A phenylalanine on a β-strand lies at the center of this site on Cas2, a CRISPR-associated endoribonuclease from Pseudomonadota. The binder is a helical miniprotein of 94 residues.

Target sequence: MFIVITYDVRAHRTEIYKRLLLKFLTHEQNSVFAGDLTEAQYRKLRASISRIAIPDDRVLQFRAMNRHNIQASILEKNSGNGALTERSLLHHEMNALIL

Starting binder: SKAEARAFRILVDHVARMFLKDVLKEGGKVTKELKAQFRSLSRQKVQIAGKDKELLSVIKDGLEDLIADMKKEGVDPSFVKELVKLVKKIIAMQ

In silico complex, binder last:
Amino acid sequence: MFIVITYDVRAHRTEIYKRLLLKFLTHEQNSVFAGDLTEAQYRKLRASISRIAIPDDRVLQFRAMNRHNIQASILEKNSGNGALTERSLLHHEMNALIL
Amino acid sequence: SKAEARAFRILVDHVARMFLKDVLKEGGKVTKELKAQFRSLSRQKVQIAGKDKELLSVIKDGLEDLIADMKKEGVDPSFVKELVKLVKKIIAMQ
């Protein structure tokens, strides 16, 4: 699967995200990382993000399983003791492109 | 943000490459089935971008790059040109 991740976190936290993401993905620029992962590798990435994430961290994720299955989501924690949550961007758009 | 726009551009470029690969497998013809699939994916990208002009502009630029690549491969770009016109109209309405 092809993964694109970018994070928007407080400045002192950027290094921990960079070190984590470099284990799985290629650094593209700034806080942007991309690459191909197996499902097992992706599960490890998600577990690692869950361990370091805190409230106010914002992680935008794109996942392309194939040309027919492309997902965009926000990964976030709502409380310090909470689980990492994933909110899909595809579910709240009503507009359709009419061609 | 600039980082989100760059991340979205990387996604758009990847999807454009998948589409062109499928067109070349079909002998350089954009079949009815490929048009329907790409139209659906393009709608999802527009939905993701919402009313963010920066992200919508990234979609437009990615489709224009796809047109250039299609011309280099000898593939008729007319279908993708119509999608660009539609995205430009949506940008203008914001």
């Amino acid at each position: 699967m092809f993964i694109v991740i970018t994070y928007d976190v407080r400045a002192h936290r950027t290094e921990i995200y960079k070190r984590l993401l470099l284990k799985f993905l290629t650094h593209e620029q700034n806080s942007v990382f991309a690459g191909d992962l197996t499902e097992a590798q992706y599960r490890k990435l998600r577990a690692s993000i869950s361990r370091i994430a805190i409230p106010d961290d914002r992680v935008l994720q794109f996942r392309a399983m194939n040309r027919h299955n492309i997902q965009a989501s926000i990964l976030e924690k709502n409380s310090g003791n909470g689980a990492l949550t994933e909110r899909s961007l595809l579910h709240h758009e009503m507009n359709a492109l009419i061609l | 943000s600039k980082a989100e726009a760059r991340a979205f551009r990387i996604l758009v470029d990847h999807v454009a490459r998948m589409f062109l690969k499928d067109v070349l497998k079909e002998g350089g013809k954009v079949t009815k089935e490929l048009k329907a699939q790409f139209r659906s994916l393009s709608r999802q990208k527009v939905q993701i971008a919402g009313k963010d002009k920066e992200l919508l502009s990234v979609i437009k630029d990615g489709l224009e790059d796809l047109i250039a690549d299609m011309k280099k491969e000898g593939v008729d770009p007319s279908f993708v040109k119509e999608l660009v016109k539609l995205v430009k109209k949506i940008i203008a309405m914001q």

That phenylalanine, the target's Phe62, faces the binder's helix 1. Mutations are made on the current lead, initially the starting binder, and a mutated residue's contact partners always belong to the target. All structures and binding effects here are model predictions, not experimental results.

## Mutant 1

L11F enlarges Leu11, which rests against Phe62 and Ile70, while L86A trims Leu86, which has no steady partner. The pair is predicted to weaken binding. No reliable pose emerges, leaving the cause open.

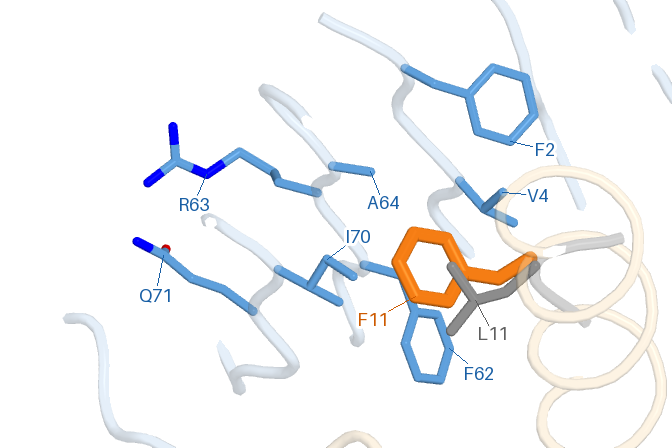
L11F near target Phe62 and Ile70, with the old side chain gray, the new one orange and target residues blue. Throughout, dashed lines are the polar contacts of just the one model drawn; the text follows the consensus of the predictions, so the two can differ.

## Mutant 2

F8Y adds a hydroxyl to Phe8, a neighbor of Phe62, and Q44N shortens Gln44, which lacks a stable contact. Predicted affinity falls. The pose is uncertain, though a hydroxyl may be costly to bury here.

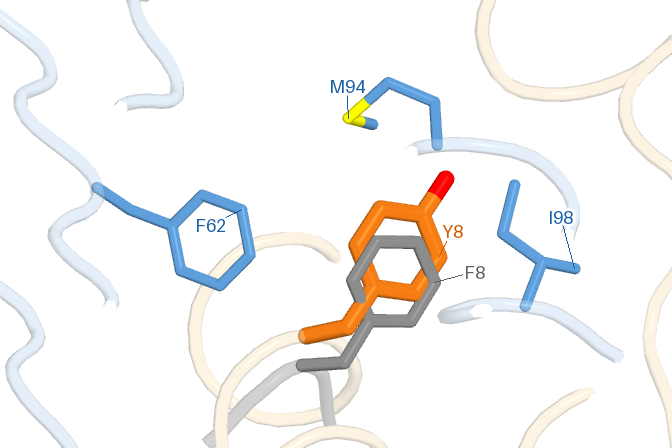
F8Y with target Phe62, Met94 and Ile98.

## Mutant 3

F8W sets a larger ring opposite Phe62, and R39H replaces Arg39, which holds no target residue. This is computed to be unfavorable. Tryptophan may be too bulky, but no dependable pose confirms it.

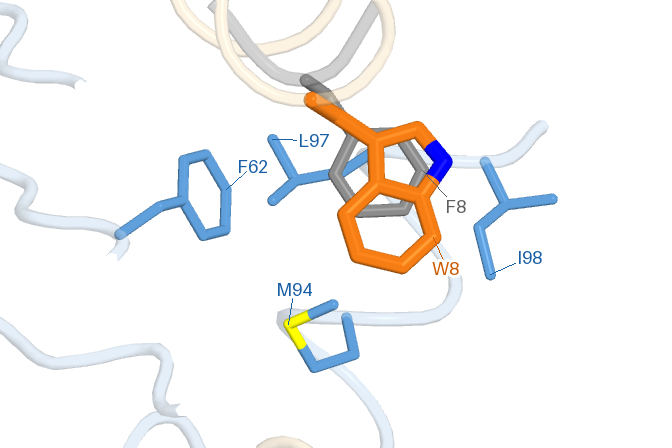
F8W with target Phe62, Met94, Leu97 and Ile98.

## Mutant 4

E4P replaces Glu4, which forms a salt bridge with Arg58 and touches Leu60. Q47M alters Gln47, which grazes Asn95. Predicted affinity falls sharply, and the binder's placement is unclear. Proline removes the charge and may disturb helix 1.

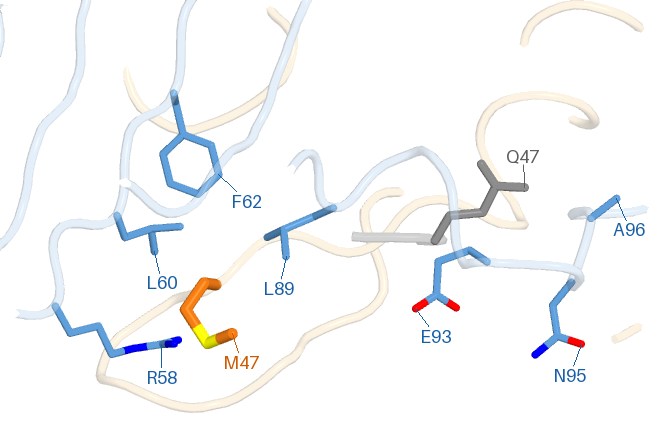
Q47M overlaid on the lead's pose, near target Glu93, Asn95 and Ala96.

## Mutant 5

E4I removes the charge facing Arg58, and L11I reshapes the leucine against Phe62 and Ile70. The mutant is predicted to weaken binding and has no clear pose. Both new side chains are β-branched, which may suit the helix poorly.

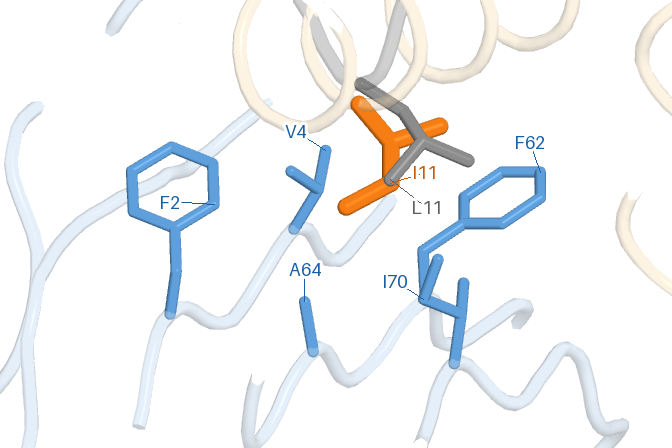
L11I with target Phe2, Val4, Phe62 and Ile70.

## Mutant 6

L83F and L86M change helix 4 leucines that have no lasting target contact. Predicted affinity drops. With no trustworthy pose, contacts cannot explain why.

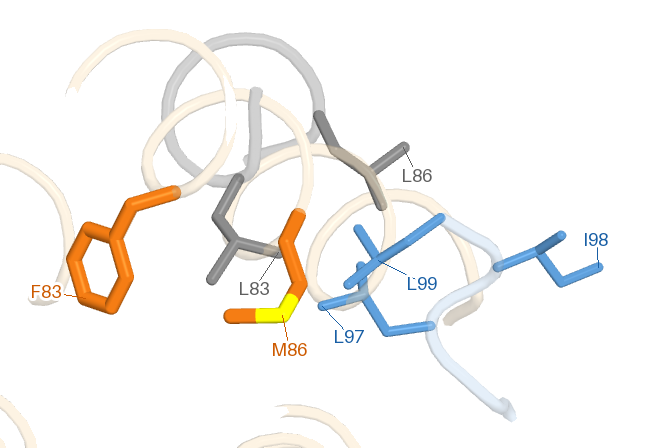
L83F and L86M overlaid on the lead's pose, near target Leu97, Ile98 and Leu99.

## Mutant 7

A3S adds a hydroxyl to Ala3, which brushes Thr6, Ser31 and Val32, while L11I again alters the contact with Phe62 and Ile70. The combination is computed to be unfavorable, and its pose is unresolved. Sharing L11I with mutant 5 casts suspicion on isoleucine without isolating it.

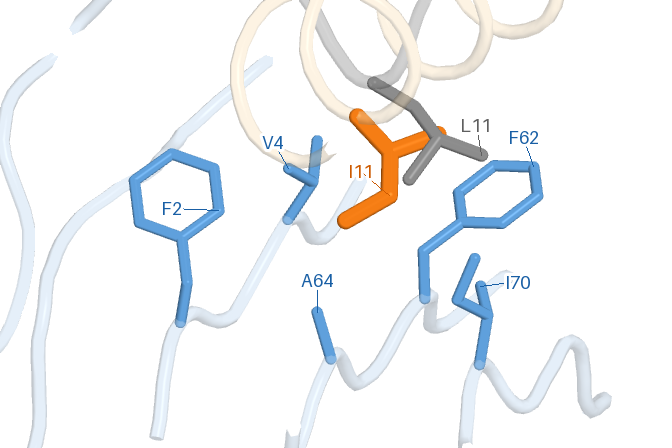
L11I with target Val4, Phe62, Ala64 and Ile70.

## Mutant 8

L11F again replaces the leucine touching Phe62 and Ile70, now alongside K45H at Lys45, which has no steady partner. Predicted affinity rises sharply, and this becomes the current lead.

The pose shifts. Phe11 keeps the old contacts and adds Phe2, Val4, Arg63 and Ala64, while His45 meets Ile70. The ring plausibly fills this hydrophobic patch more fully than leucine. Yet mutant 1 also carries L11F, so the accompanying mutation matters, and neither change earns sole credit.

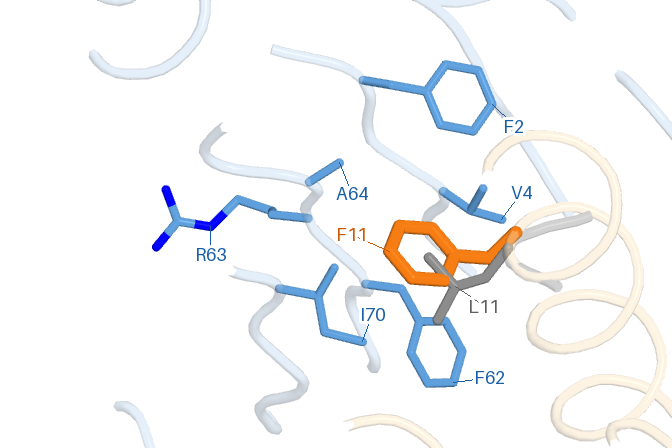
L11F with target Phe2, Val4, Phe62, Arg63, Ala64 and Ile70.

## Mutant 9

A3G strips the methyl that skims Thr6, Ser31 and Val32. A7R enlarges Ala7, tucked against Thr6, Val32 and Phe62. Together they are predicted to weaken binding greatly. No convincing pose appears; arginine probably crowds a tight spot, and glycine may loosen the helix.

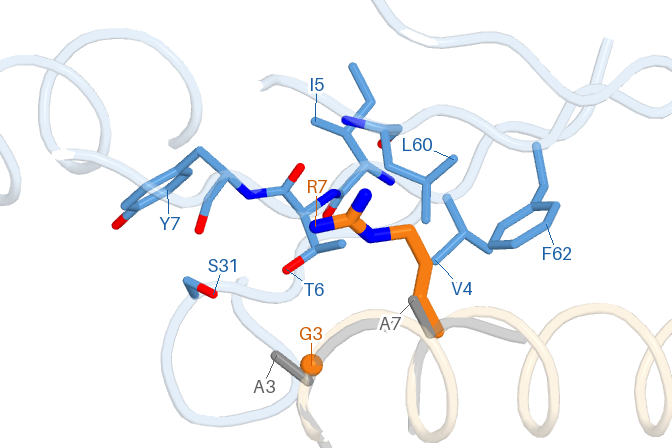
A7R and A3G overlaid on the lead's pose, near target Thr6, Ser31 and Phe62.

## Mutant 10

F11E puts an acid in place of the ring lying among Phe2, Val4, Phe62 and Ile70. G50P stiffens a loop at Gly50, in faint contact with His91 and Met94. The result is computed to be strongly unfavorable, with no settled pose. Burying a charge is a likely cost, and proline may also strain the loop.

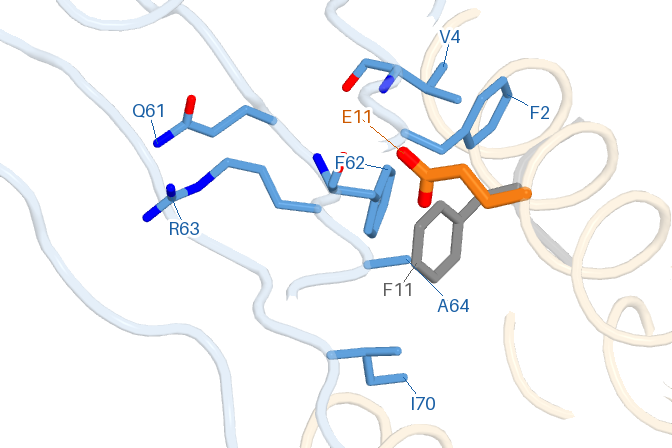
F11E overlaid on the lead's pose, near target Phe2, Val4, Phe62 and Ile70.

## Mutant 11

F8M replaces the ring against Phe62, and I48V shortens Ile48, which touches Phe62, Ile70, Ala72 and Leu90. Predicted affinity is essentially unchanged, so the lead stays. Met8 still meets Phe62, and Val48 retains Ala72 and Leu90. Apparently position 8 need not be aromatic.

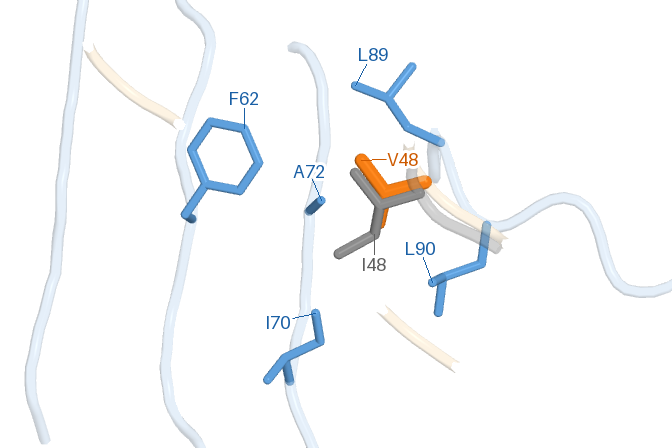
I48V with target Phe62, Ile70, Ala72 and Leu90.

## Mutant 12

I10K adds a charge at Ile10, beside Glu28, and L41I reshapes Leu41, against Arg67 and His68. The pair is computed to be neutral and is not kept. Lys10 forms a salt bridge with Glu28 and touches Val4 and Ala34, while Ile41 adds Asn69. The bridge may only repay the cost of shedding water.

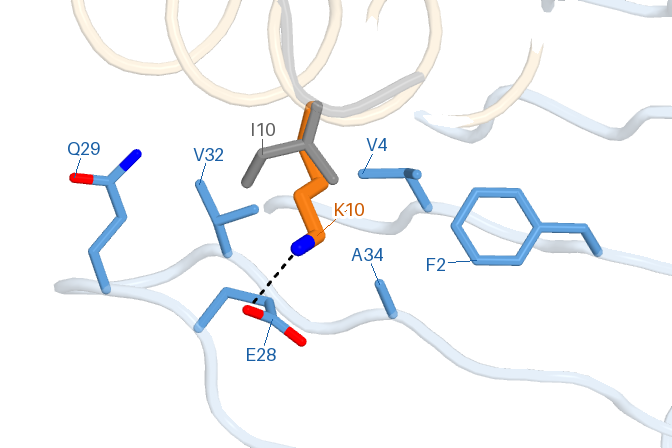
I10K with target Val4, Glu28 and Ala34.

## Mutant 13

S42I enlarges Ser42, which just reaches Leu99, and L86A trims Leu86, which in the current lead leans on Ile98. This is predicted to strengthen binding, and both mutations enter the lead.

Ile42 and Ala86 both contact Leu99, the target's last residue. The binder's Arg43 gains a hydrogen bond to Leu99's backbone and a contact with Ala96. Growing one side chain while shrinking another may seat the target's tail better. L86A is unhelpful or outweighed in mutant 1, so context probably matters.

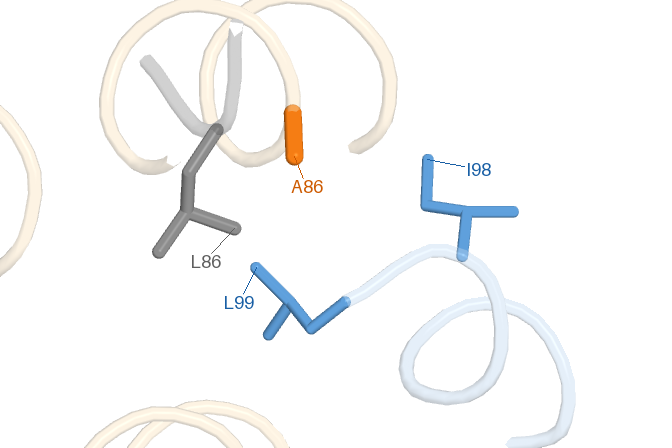
L86A with target Ile98 and Leu99.

## Mutant 14

E4N neutralizes Glu4, now touching only Leu60, and F11M swaps the ring on the Phe62 patch for a flexible chain. Predicted affinity holds level, and the lead stands. Asn4 keeps Leu60; Met11 keeps Phe2, Phe62, Arg63 and Ala64 but loses Val4 and Ile70. Hydrophobic reach may matter more here than aromaticity.

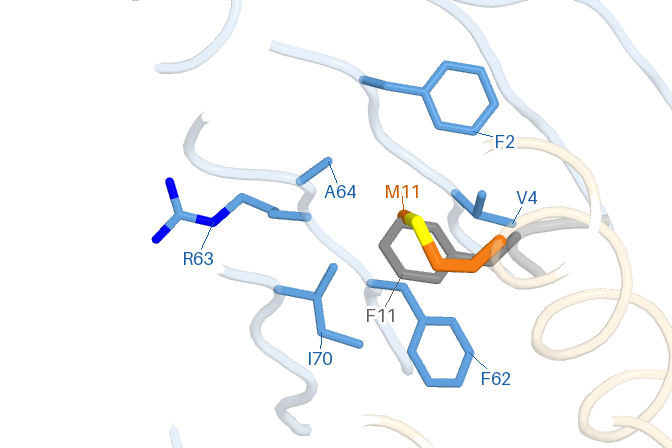
F11M with target Phe2, Val4, Phe62, Ala64 and Ile70.

## Mutant 15

R6H replaces Arg6, hydrogen-bonded to Gln29, and A86P replaces the alanine against Leu99. The effect is computed to be negligible, so neither is adopted. His6 preserves the bond and adds Val32, while Pro86 touches Ile98 and Leu99. The binder's Ile90 and Met93 lose contacts with the tail, perhaps offsetting these gains.

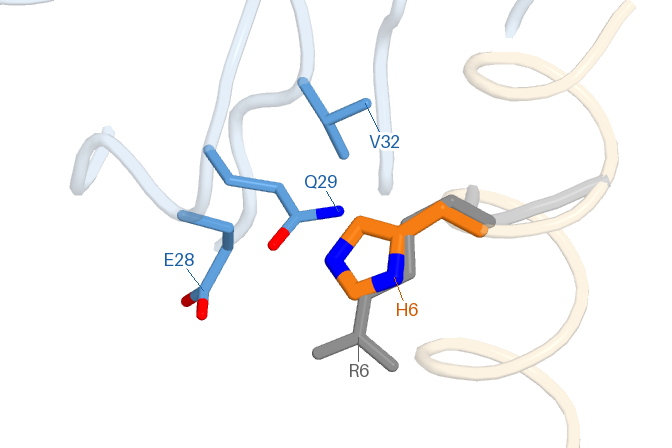
R6H with target Glu28, Gln29 and Val32.

## Mutant 16

F8I changes the ring facing Phe62, and Q94I changes the terminal Gln94, which glances off Asn95. Predicted affinity falls steeply. Ile8 still touches Phe62 and Ile94 finds no steady partner, but the binder's Ala7 loses Thr6 and Val32. Since methionine is tolerated at position 8, β-branching may be displacing the helix, though Q94I could contribute.

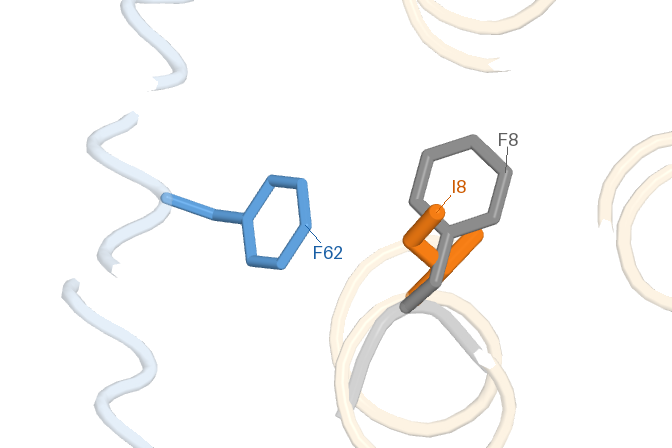
F8I with target Phe62.

## Mutant 17

A7W adds bulk where Ala7 meets Thr6, Val32 and Phe62. I48T makes Ile48 polar beside Ile70, Ala72 and Leu90. The pair is computed to be highly unfavorable.

Trp7 reaches Leu60 and Gln61 and hydrogen-bonds to Val4's backbone, while Thr48 meets Phe62 and Ala72 but loses Ile70 and Leu90. The binder's Ile42 also loses Leu99. The large ring probably pushes the binder out of position, and threonine may suit its nonpolar surroundings poorly.

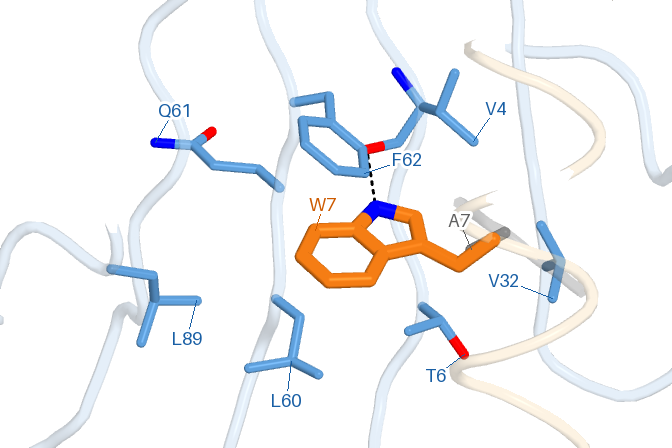
A7W with target Val4, Thr6, Leu60, Gln61 and Phe62.

## What this target wants

The best design is mutant 13, carrying L11F, S42I, K45H and L86A. Its predicted affinity is far above that of the starting binder, and its interface is modelled with confidence.

Final binder: SKAEARAFRIFVDHVARMFLKDVLKEGGKVTKELKAQFRSLIRQHVQIAGKDKELLSVIKDGLEDLIADMKKEGVDPSFVKELVKAVKKIIAMQ

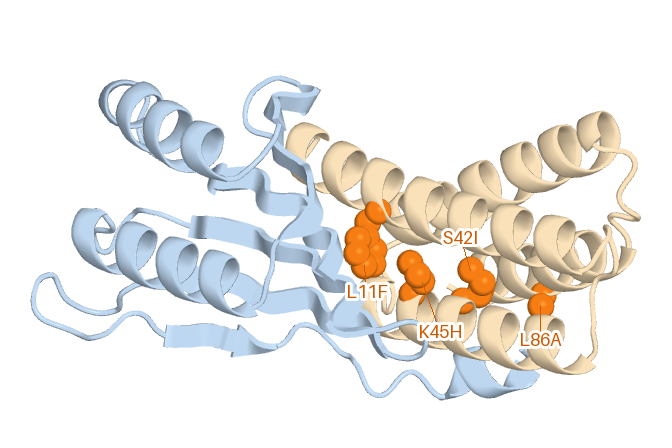
The final complex, with the target pale blue, the binder pale orange and side chains that differ from the start as orange spheres.

The predictions favor hydrophobic cover over the target's Phe62 and its neighbors. On the binder, that means a small alanine at position 7, phenylalanine or methionine at 8 and 11, and isoleucine or valine at 48. They also favor His45, introduced with Phe11, against the target's Ile70, and Ile42 with a compact residue at 86 around the target's Leu99.

Polar contacts line the edges: binder Arg6 or His6 with target Gln29, and binder Asp22 and Gln37 with target Arg67. An extra salt bridge from position 10 comes with no predicted gain.

The predictions argue against bulk at 7, tyrosine or tryptophan at 8, isoleucine at 8 or 11, an acid at 11, and proline at 4. Each of these appears only alongside a second mutation, so the warnings remain inferences.